# Side-chain replacements in a minibinder against the *Lysobacter* Rho-binding antiterminator

The target was the Rho-binding antiterminator from *Lysobacter*.

Target sequence: MRCAPLAGSSPGQPRGELTMTRTYVPIDCEFHDVLEAAATLRRIVAIDHLDDGGNRRVVDARIADLFARDGAEYMRLDDGSLIRLDRIVSIDDAQRSAFERAPA

Starting minibinder sequence: MKYYTLSEVKRIARRYGYELEIFKAGNRLYLRAGDKGLVPVYIDEVDESGDPILRRLPGYSEESLRRIFERWEKLFRENPEILKLILSQ

Modelled complex:
Amino acid sequence: MRCAPLAGSSPGQPRGELTMTRTYVPIDCEFHDVLEAAATLRRIVAIDHLDDGGNRRVVDARIADLFARDGAEYMRLDDGSLIRLDRIVSIDDAQRSAFERAPA
Amino acid sequence: MKYYTLSEVKRIARRYGYELEIFKAGNRLYLRAGDKGLVPVYIDEVDESGDPILRRLPGYSEESLRRIFERWEKLFRENPEILKLILSQ
């Protein structure tokens, strides 16, 4: 799996999504595949991310689900919490920014 | 970008020795290749013939699909207990 674009980035009214950015930007397909592999293998991973307030957090958890909702993609952790995928900084040693290098 | 349909992917995969079918485990969907492995997919749309369009399997080429199937088969070959657990749901 290389890439899956998301339907629509916003509903017609003010946001029902948590916002560090106002519009979700899809993550690179190779990084998404890293998340899918970790979730499928049921691995505990260190998830470095920005929380709802924009604060950097690291949690150790299993990824229970990966899904799309209202034009954004999320992971659900085994404690039930949600992380929007474009707020992830890294999973273990896999840095999201290393996958975001795009040609023109 | 064009995505493959289920029928197209099944036809392609059969050439590489994979007999695929849709498999649901919890909230996630996969293409199951017997006891060889799983490939995650997402379906929210069908084509005009009612054939599911497989998100996460883009329509780049048959060779790209071959590499995807082989990568996921390798993952589960290296982690057989996880594959068995998912398939027994």

All structures were computer-generated, and effects on binding were predicted from them rather than measured.

## 1. W72T

The W72T variant was predicted to bind worse than the starting design, which remained the template (the best design so far). In binder helix 2, Trp72 had rested against target Asp33, Glu36, Ala37 and Thr40. With threonine, no reliable complex was obtained, probably because so small a side chain could not cover this helical surface.

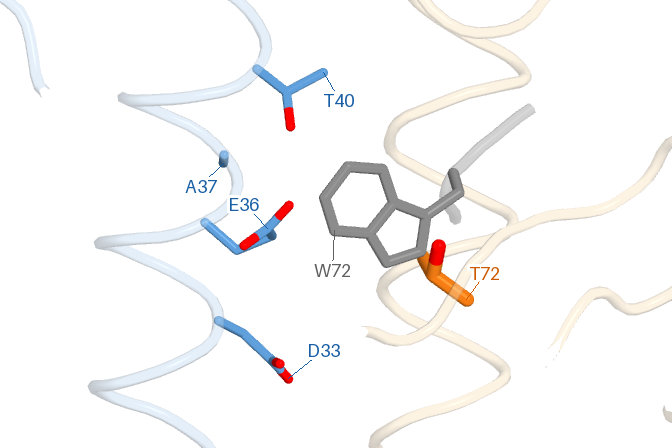
W72T, with the old side chain in gray, the new one in orange, and target Asp33, Glu36, Ala37 and Thr40 in blue. Only one of the repeated predictions is pictured each time, with dashes for its possible hydrogen bonds; the text counts only contacts that most of the models share.

## 2. Y42F

For Y42F, predicted binding deteriorated. Binder loop residue Tyr42 had only grazed target Ala68, yet removing its hydroxyl left the binder's placement uncertain. That marginal contact did not explain the loss.

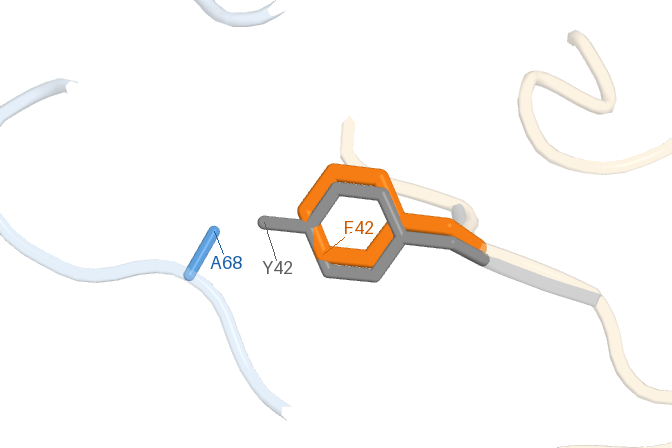
Y42F near target Ala68, with the variant overlaid on the template's pose.

## 3. Y42R

When introduced into the binder, Y42R greatly improved predicted binding. Where tyrosine had merely brushed target Ala68, Arg42 hydrogen-bonded to the backbone of target Leu66 and packed against Phe67. Arginine's reach and hydrogen-bond donors plausibly suited this target strand. The binder also shifted, and its Arg71 gained a salt bridge with target Glu30. This variant became the template.

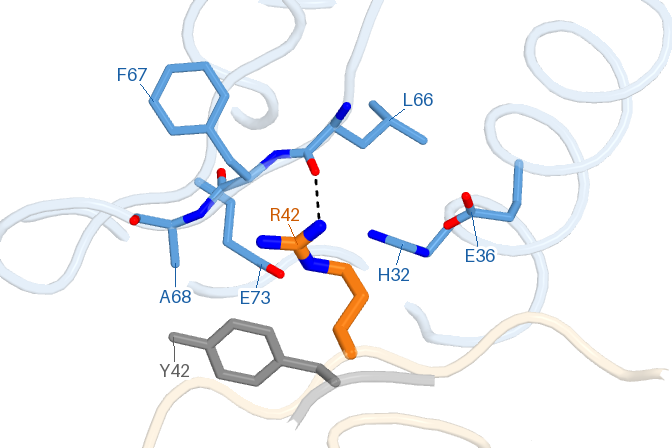
Y42R with target His32, Glu36, Leu66, Phe67, Ala68 and Glu73.

## 4. W72Y

When W72Y was modeled, the complex was destabilized. In the template, Trp72 hydrogen-bonded to target Asp33 while covering Asp33, Glu36, Ala37 and Thr40. Tyrosine only skimmed Asp33, Glu36 and Ala37, suggesting that its smaller ring fitted poorly. Binder Arg56 also lost a hydrogen bond to target His32, and binder Ile82 its packing against target Thr40.

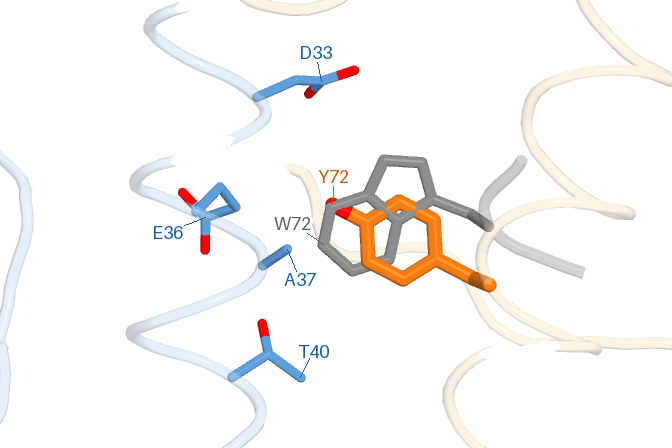
W72Y with target Asp33, Glu36, Ala37 and Thr40.

## 5. F23L and W72H

With F23L and W72H, the binder was expected to bind much less strongly. Position 23, in binder strand 1, had no persistent target contact before or after. His72 kept the hydrogen bond to target Asp33 and packing against Asp33 and Ala37, but no longer covered Glu36 or Thr40. The binder moved, and its Arg56 lost the hydrogen bond to target His32. Bonding to Asp33 thus seemed insufficient without tryptophan's breadth, although F23L may have contributed.

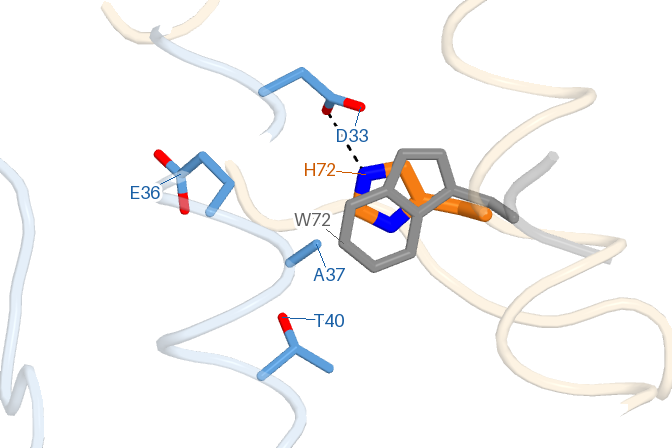
W72H with target Asp33, Glu36, Ala37 and Thr40.

## 6. Y30H

Y30H sent predicted binding sharply downward. Tyr30, in binder strand 2, had made no lasting contact with the target, so direct contacts did not explain why the histidine variant lacked a dependable binding mode. The tyrosine may have supported the binder's own fold.

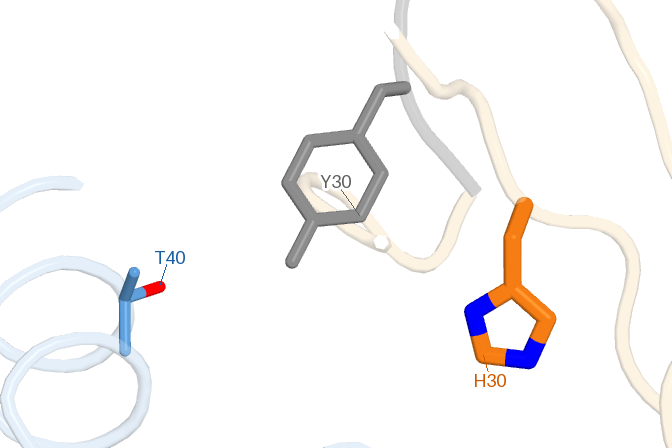
Y30H near target Thr40, with the variant overlaid on the template's pose.

## 7. N79I

The N79I variant was predicted to bind far worse. Asn79, in the loop between binder helices 2 and 3, had lain against target Leu41. Although isoleucine is ordinarily a good partner for leucine, no convincing complex emerged. Its branched, nonpolar side chain may have suited the loop's shape less well than asparagine.

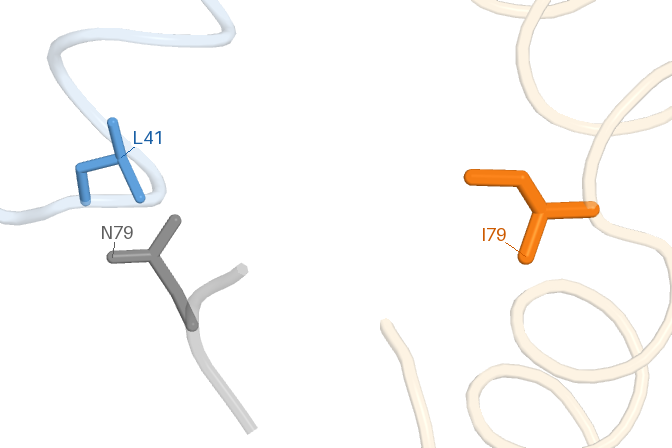
N79I beside target Leu41, with the variant superimposed on the template's pose.

## 8. W72F

For W72F, computed binding deteriorated severely. The variant could not be placed reliably on the target. Phenylalanine lacks both the ring NH that can bond to target Asp33 and the breadth with which binder Trp72 had spanned Asp33, Glu36, Ala37 and Thr40. Together with the earlier replacements here, this suggested a need for the whole indole ring system.

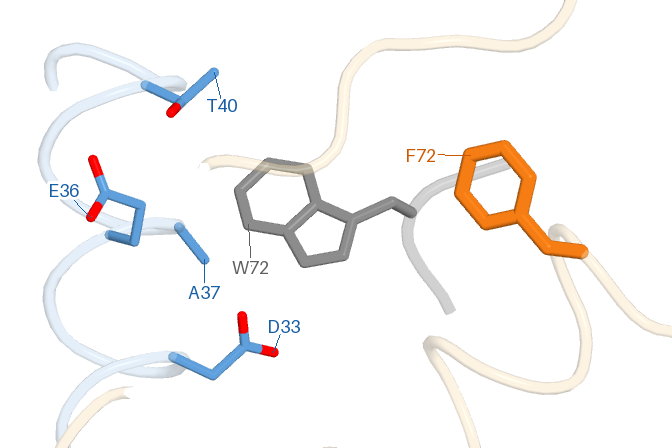
W72F with target Asp33, Glu36, Ala37 and Thr40, overlaid on the template's pose.

## 9. V39F and L75Y

Introduced together, V39F and L75Y improved predicted binding, and both entered the template. Neither valine nor phenylalanine at position 39, in binder strand 3, touched the target consistently. In binder helix 2, Tyr75 lay against target Ala37 and Leu41 as leucine had, perhaps covering this nonpolar patch more fully. Target Thr40 gained packing from binder Pro40 and lost it from binder Ile82. The benefit could not be assigned to either replacement alone.

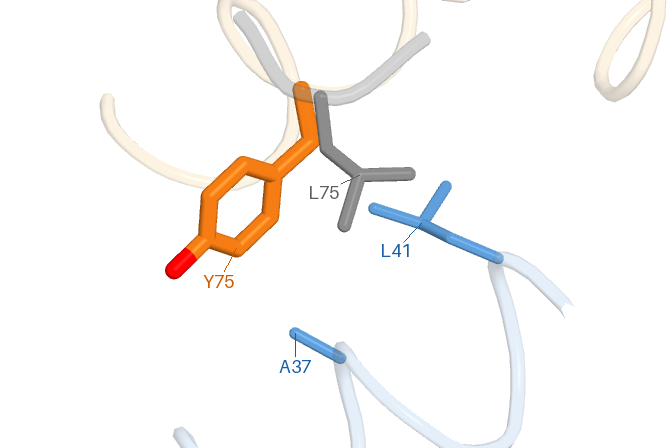
L75Y with target Ala37 and Leu41, with the previous binder overlaid on the new pose.

## 10. I82Y

When I82Y was modeled, the complex was strongly destabilized. Ile82, in binder helix 3, had made hydrophobic contact with target Leu41, whereas the tyrosine variant found no well-defined position. A longer ring with a polar tip may have been hard to accommodate among the binder residues around that leucine.

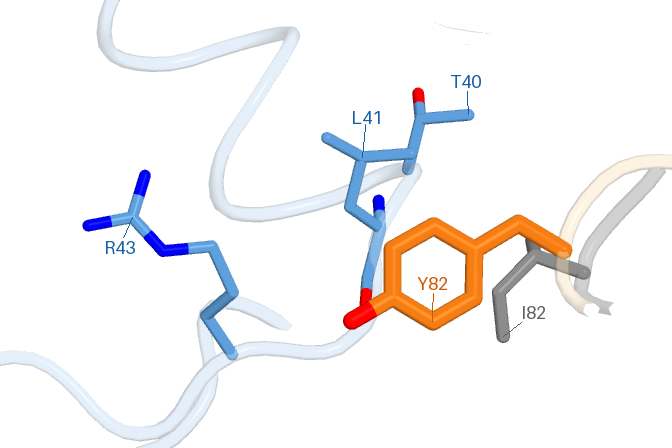
I82Y with target Thr40, Leu41 and Arg43, overlaid on the template's pose.

## 11. P40A and Y75H

Carrying P40A and Y75H, the binder was expected to bind much more weakly. Pro40, in binder strand 3, had packed against target Glu36 and Thr40, and binder Tyr75 against target Ala37 and Leu41. The variant gave no trustworthy arrangement. Both replacements reduced the surface available for packing, a possible cause, but their effects were not separated.

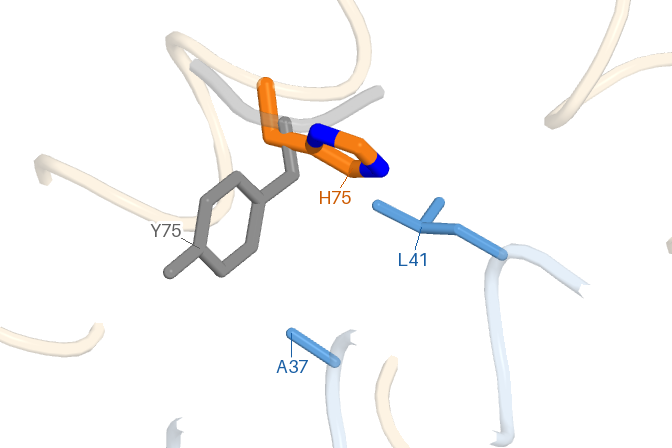
Y75H with target Ala37 and Leu41, superimposed on the template's pose.

## 12. R71H

R71H moved predicted binding steeply downward. Arg71, in binder helix 2, had formed salt bridges with target Glu30 and Asp33. Histidine, shorter and mostly uncharged at neutral pH, was presumably unable to bridge these acidic side chains, and the binding geometry became uncertain.

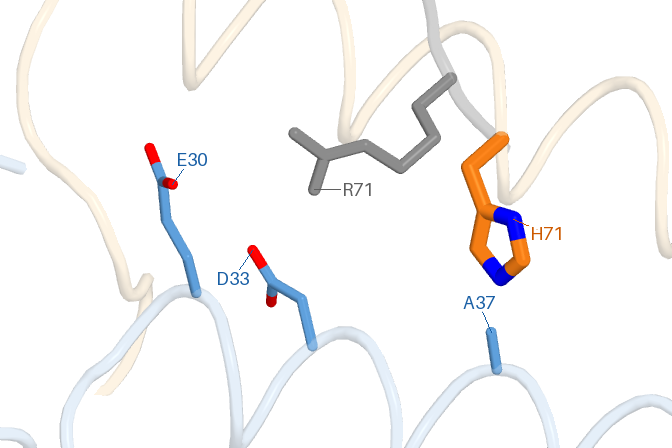
R71H with target Glu30, Asp33 and Ala37.

## 13. R71E and L85F

The variant combining R71E and L85F was predicted to bind far worse. No reliable complex was found. Glutamate at binder position 71 would likely repel target Glu30 and Asp33, the arginine's former partners. Leu85, in binder helix 3, had only lightly touched target Arg42, but an added cost from phenylalanine could not be excluded.

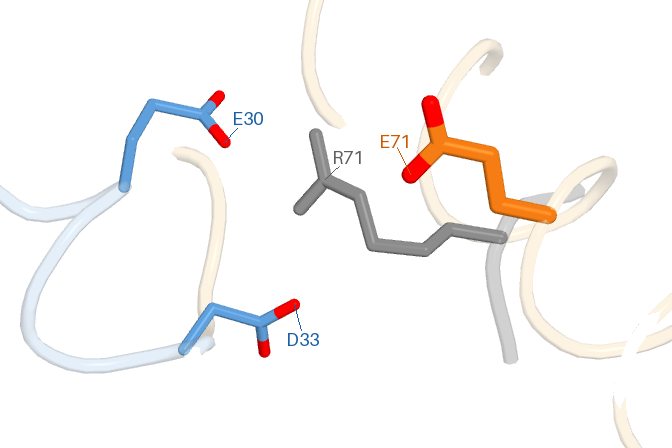
R71E with target Glu30 and Asp33, overlaid on the template's pose.

## 14. Y30I

For Y30I, predicted binding deteriorated greatly. Binder Tyr30 made only glancing contact with target Thr40 in this template, too little to explain why the variant could not be positioned with confidence. The losses with both polar histidine and nonpolar isoleucine were consistent with a structural role for tyrosine.

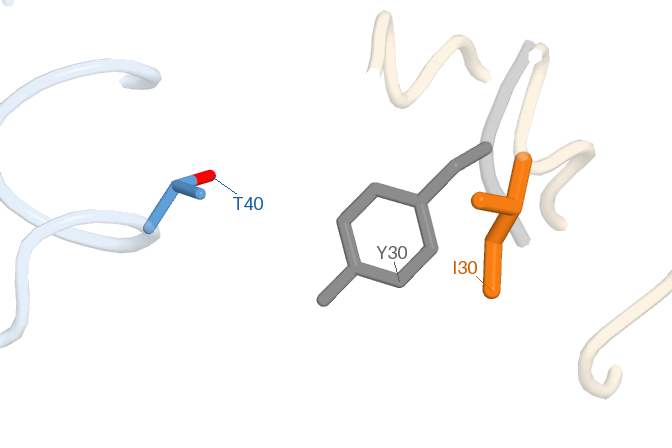
Y30I near target Thr40, superimposed on the template's pose.

## 15. Y75I

When introduced into the template, Y75I severely impaired modeled binding. Ile75 scarcely reached target Ala37 and Leu41, which tyrosine had covered, and binder Pro40 lost its packing against target Thr40. New contacts elsewhere did not compensate: binder Leu85 met target Leu41 and made a backbone hydrogen bond to target Arg42, while binder Ile86 met target Thr40. Isoleucine's branching near the backbone may have fitted this helical site less well than leucine or tyrosine.

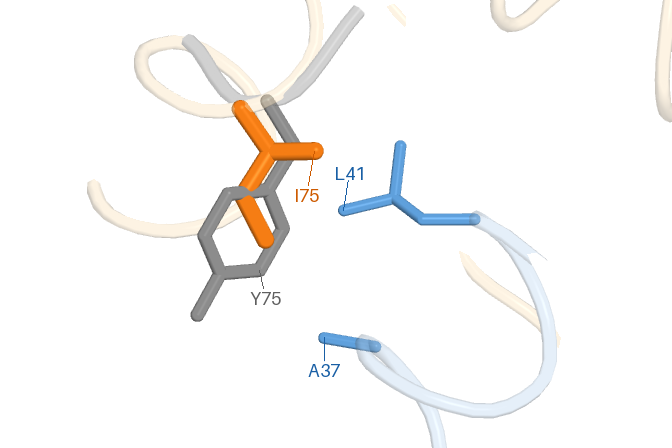
Y75I with target Ala37 and Leu41.

## 16. R28Q

When R28Q was modeled, the complex was greatly destabilized. Arg28, in binder strand 2, had formed a salt bridge with target Glu36 and a hydrogen bond to target Thr40. The variant had no clear binding mode. Because glutamine can still donate hydrogen bonds, arginine's charge or length probably mattered.

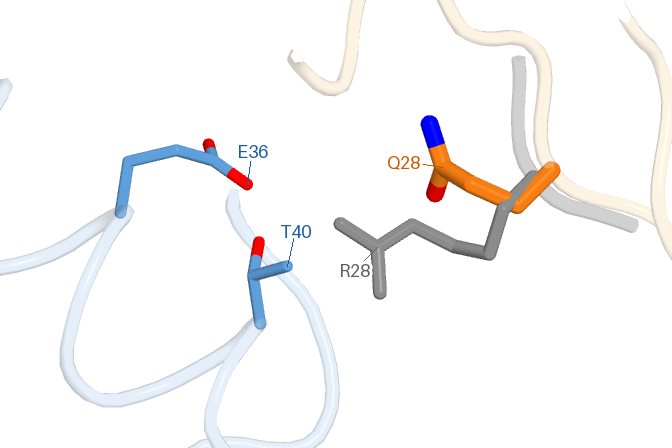
R28Q with target Glu36 and Thr40, overlaid on the template's pose.

## 17. R28A and R71P

With R28A and R71P, the binder was expected to bind far less strongly. The replacements removed the side chains that had paired with target Glu36 and with target Glu30 and Asp33, respectively, and no credible complex resulted. Proline may also have distorted binder helix 2. Either change could have accounted for the loss.

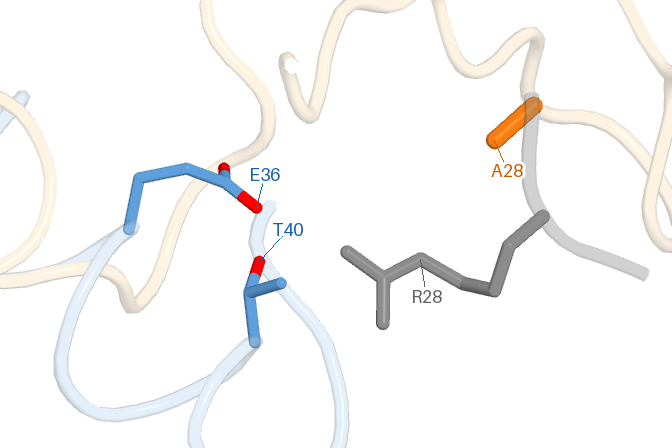
R28A with target Glu36 and Thr40, superimposed on the template's pose.

## 18. P58M

P58M moved predicted binding upward and was retained. Binder loop residue Pro58 had rested on target Cys29, whereas Met58 lay against target Ala4. Binder Arg56 gained a salt bridge with target Asp33, and binder Tyr60 a hydrogen bond to the backbone of target Cys29, although binder Arg55 lost its packing against target Leu6. Removing proline's backbone constraint may have let the loop settle more favorably.

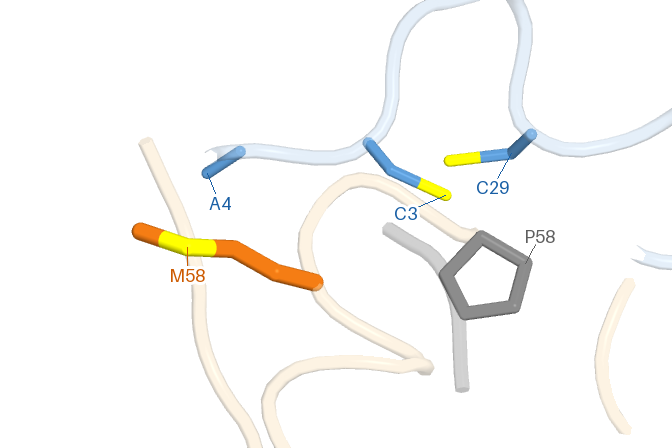
P58M with target Cys3, Ala4 and Cys29.

## The best design and what the predictions favored

The best design came from trial 18 and carried V39F, Y42R, P58M and L75Y. It was predicted to bind far better than the starting design, with a confidently modeled interface.

Final sequence: MKYYTLSEVKRIARRYGYELEIFKAGNRLYLRAGDKGLFPVRIDEVDESGDPILRRLMGYSEESLRRIFERWEKYFRENPEILKLILSQ

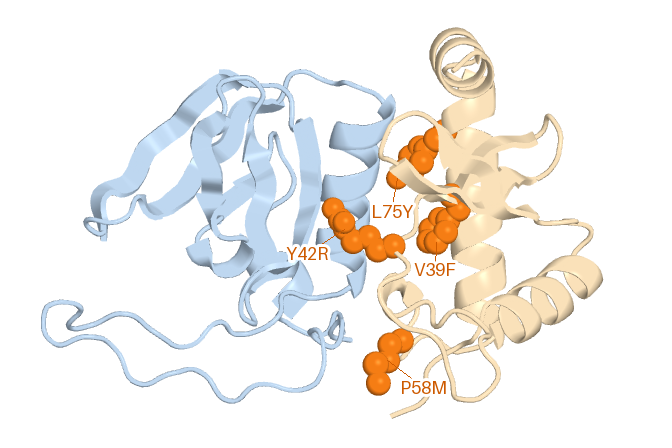
The whole final complex, with the target in pale blue, the binder in pale orange and side chains that differ from the start as orange spheres.

The predictions favored positive charge facing the target's acidic helix. Binder Arg28 paired with target Glu36, Arg56 with Asp33, Arg67 with Glu30, and Arg71 with both Glu30 and Asp33. They also favored broad aromatic packing along that helix, with tryptophan at binder position 72 and tyrosine, which entered alongside Phe39, at 75. Binder Tyr75, Phe76, Asn79 and Ile82 gathered around target Leu41, while binder Pro40 covered target Glu36 and Thr40.

In the binder's loops, the models preferred arginine at position 42, which ultimately formed a salt bridge with target Asp65 besides engaging Leu66 and Phe67, and flexible methionine over proline at 58. They disfavored removing the positive charge at 28 or 71, shrinking Trp72, placing isoleucine at 75 or 79, enlarging Ile82 to tyrosine, and exchanging Tyr30 for histidine or isoleucine, even though it hardly met the target.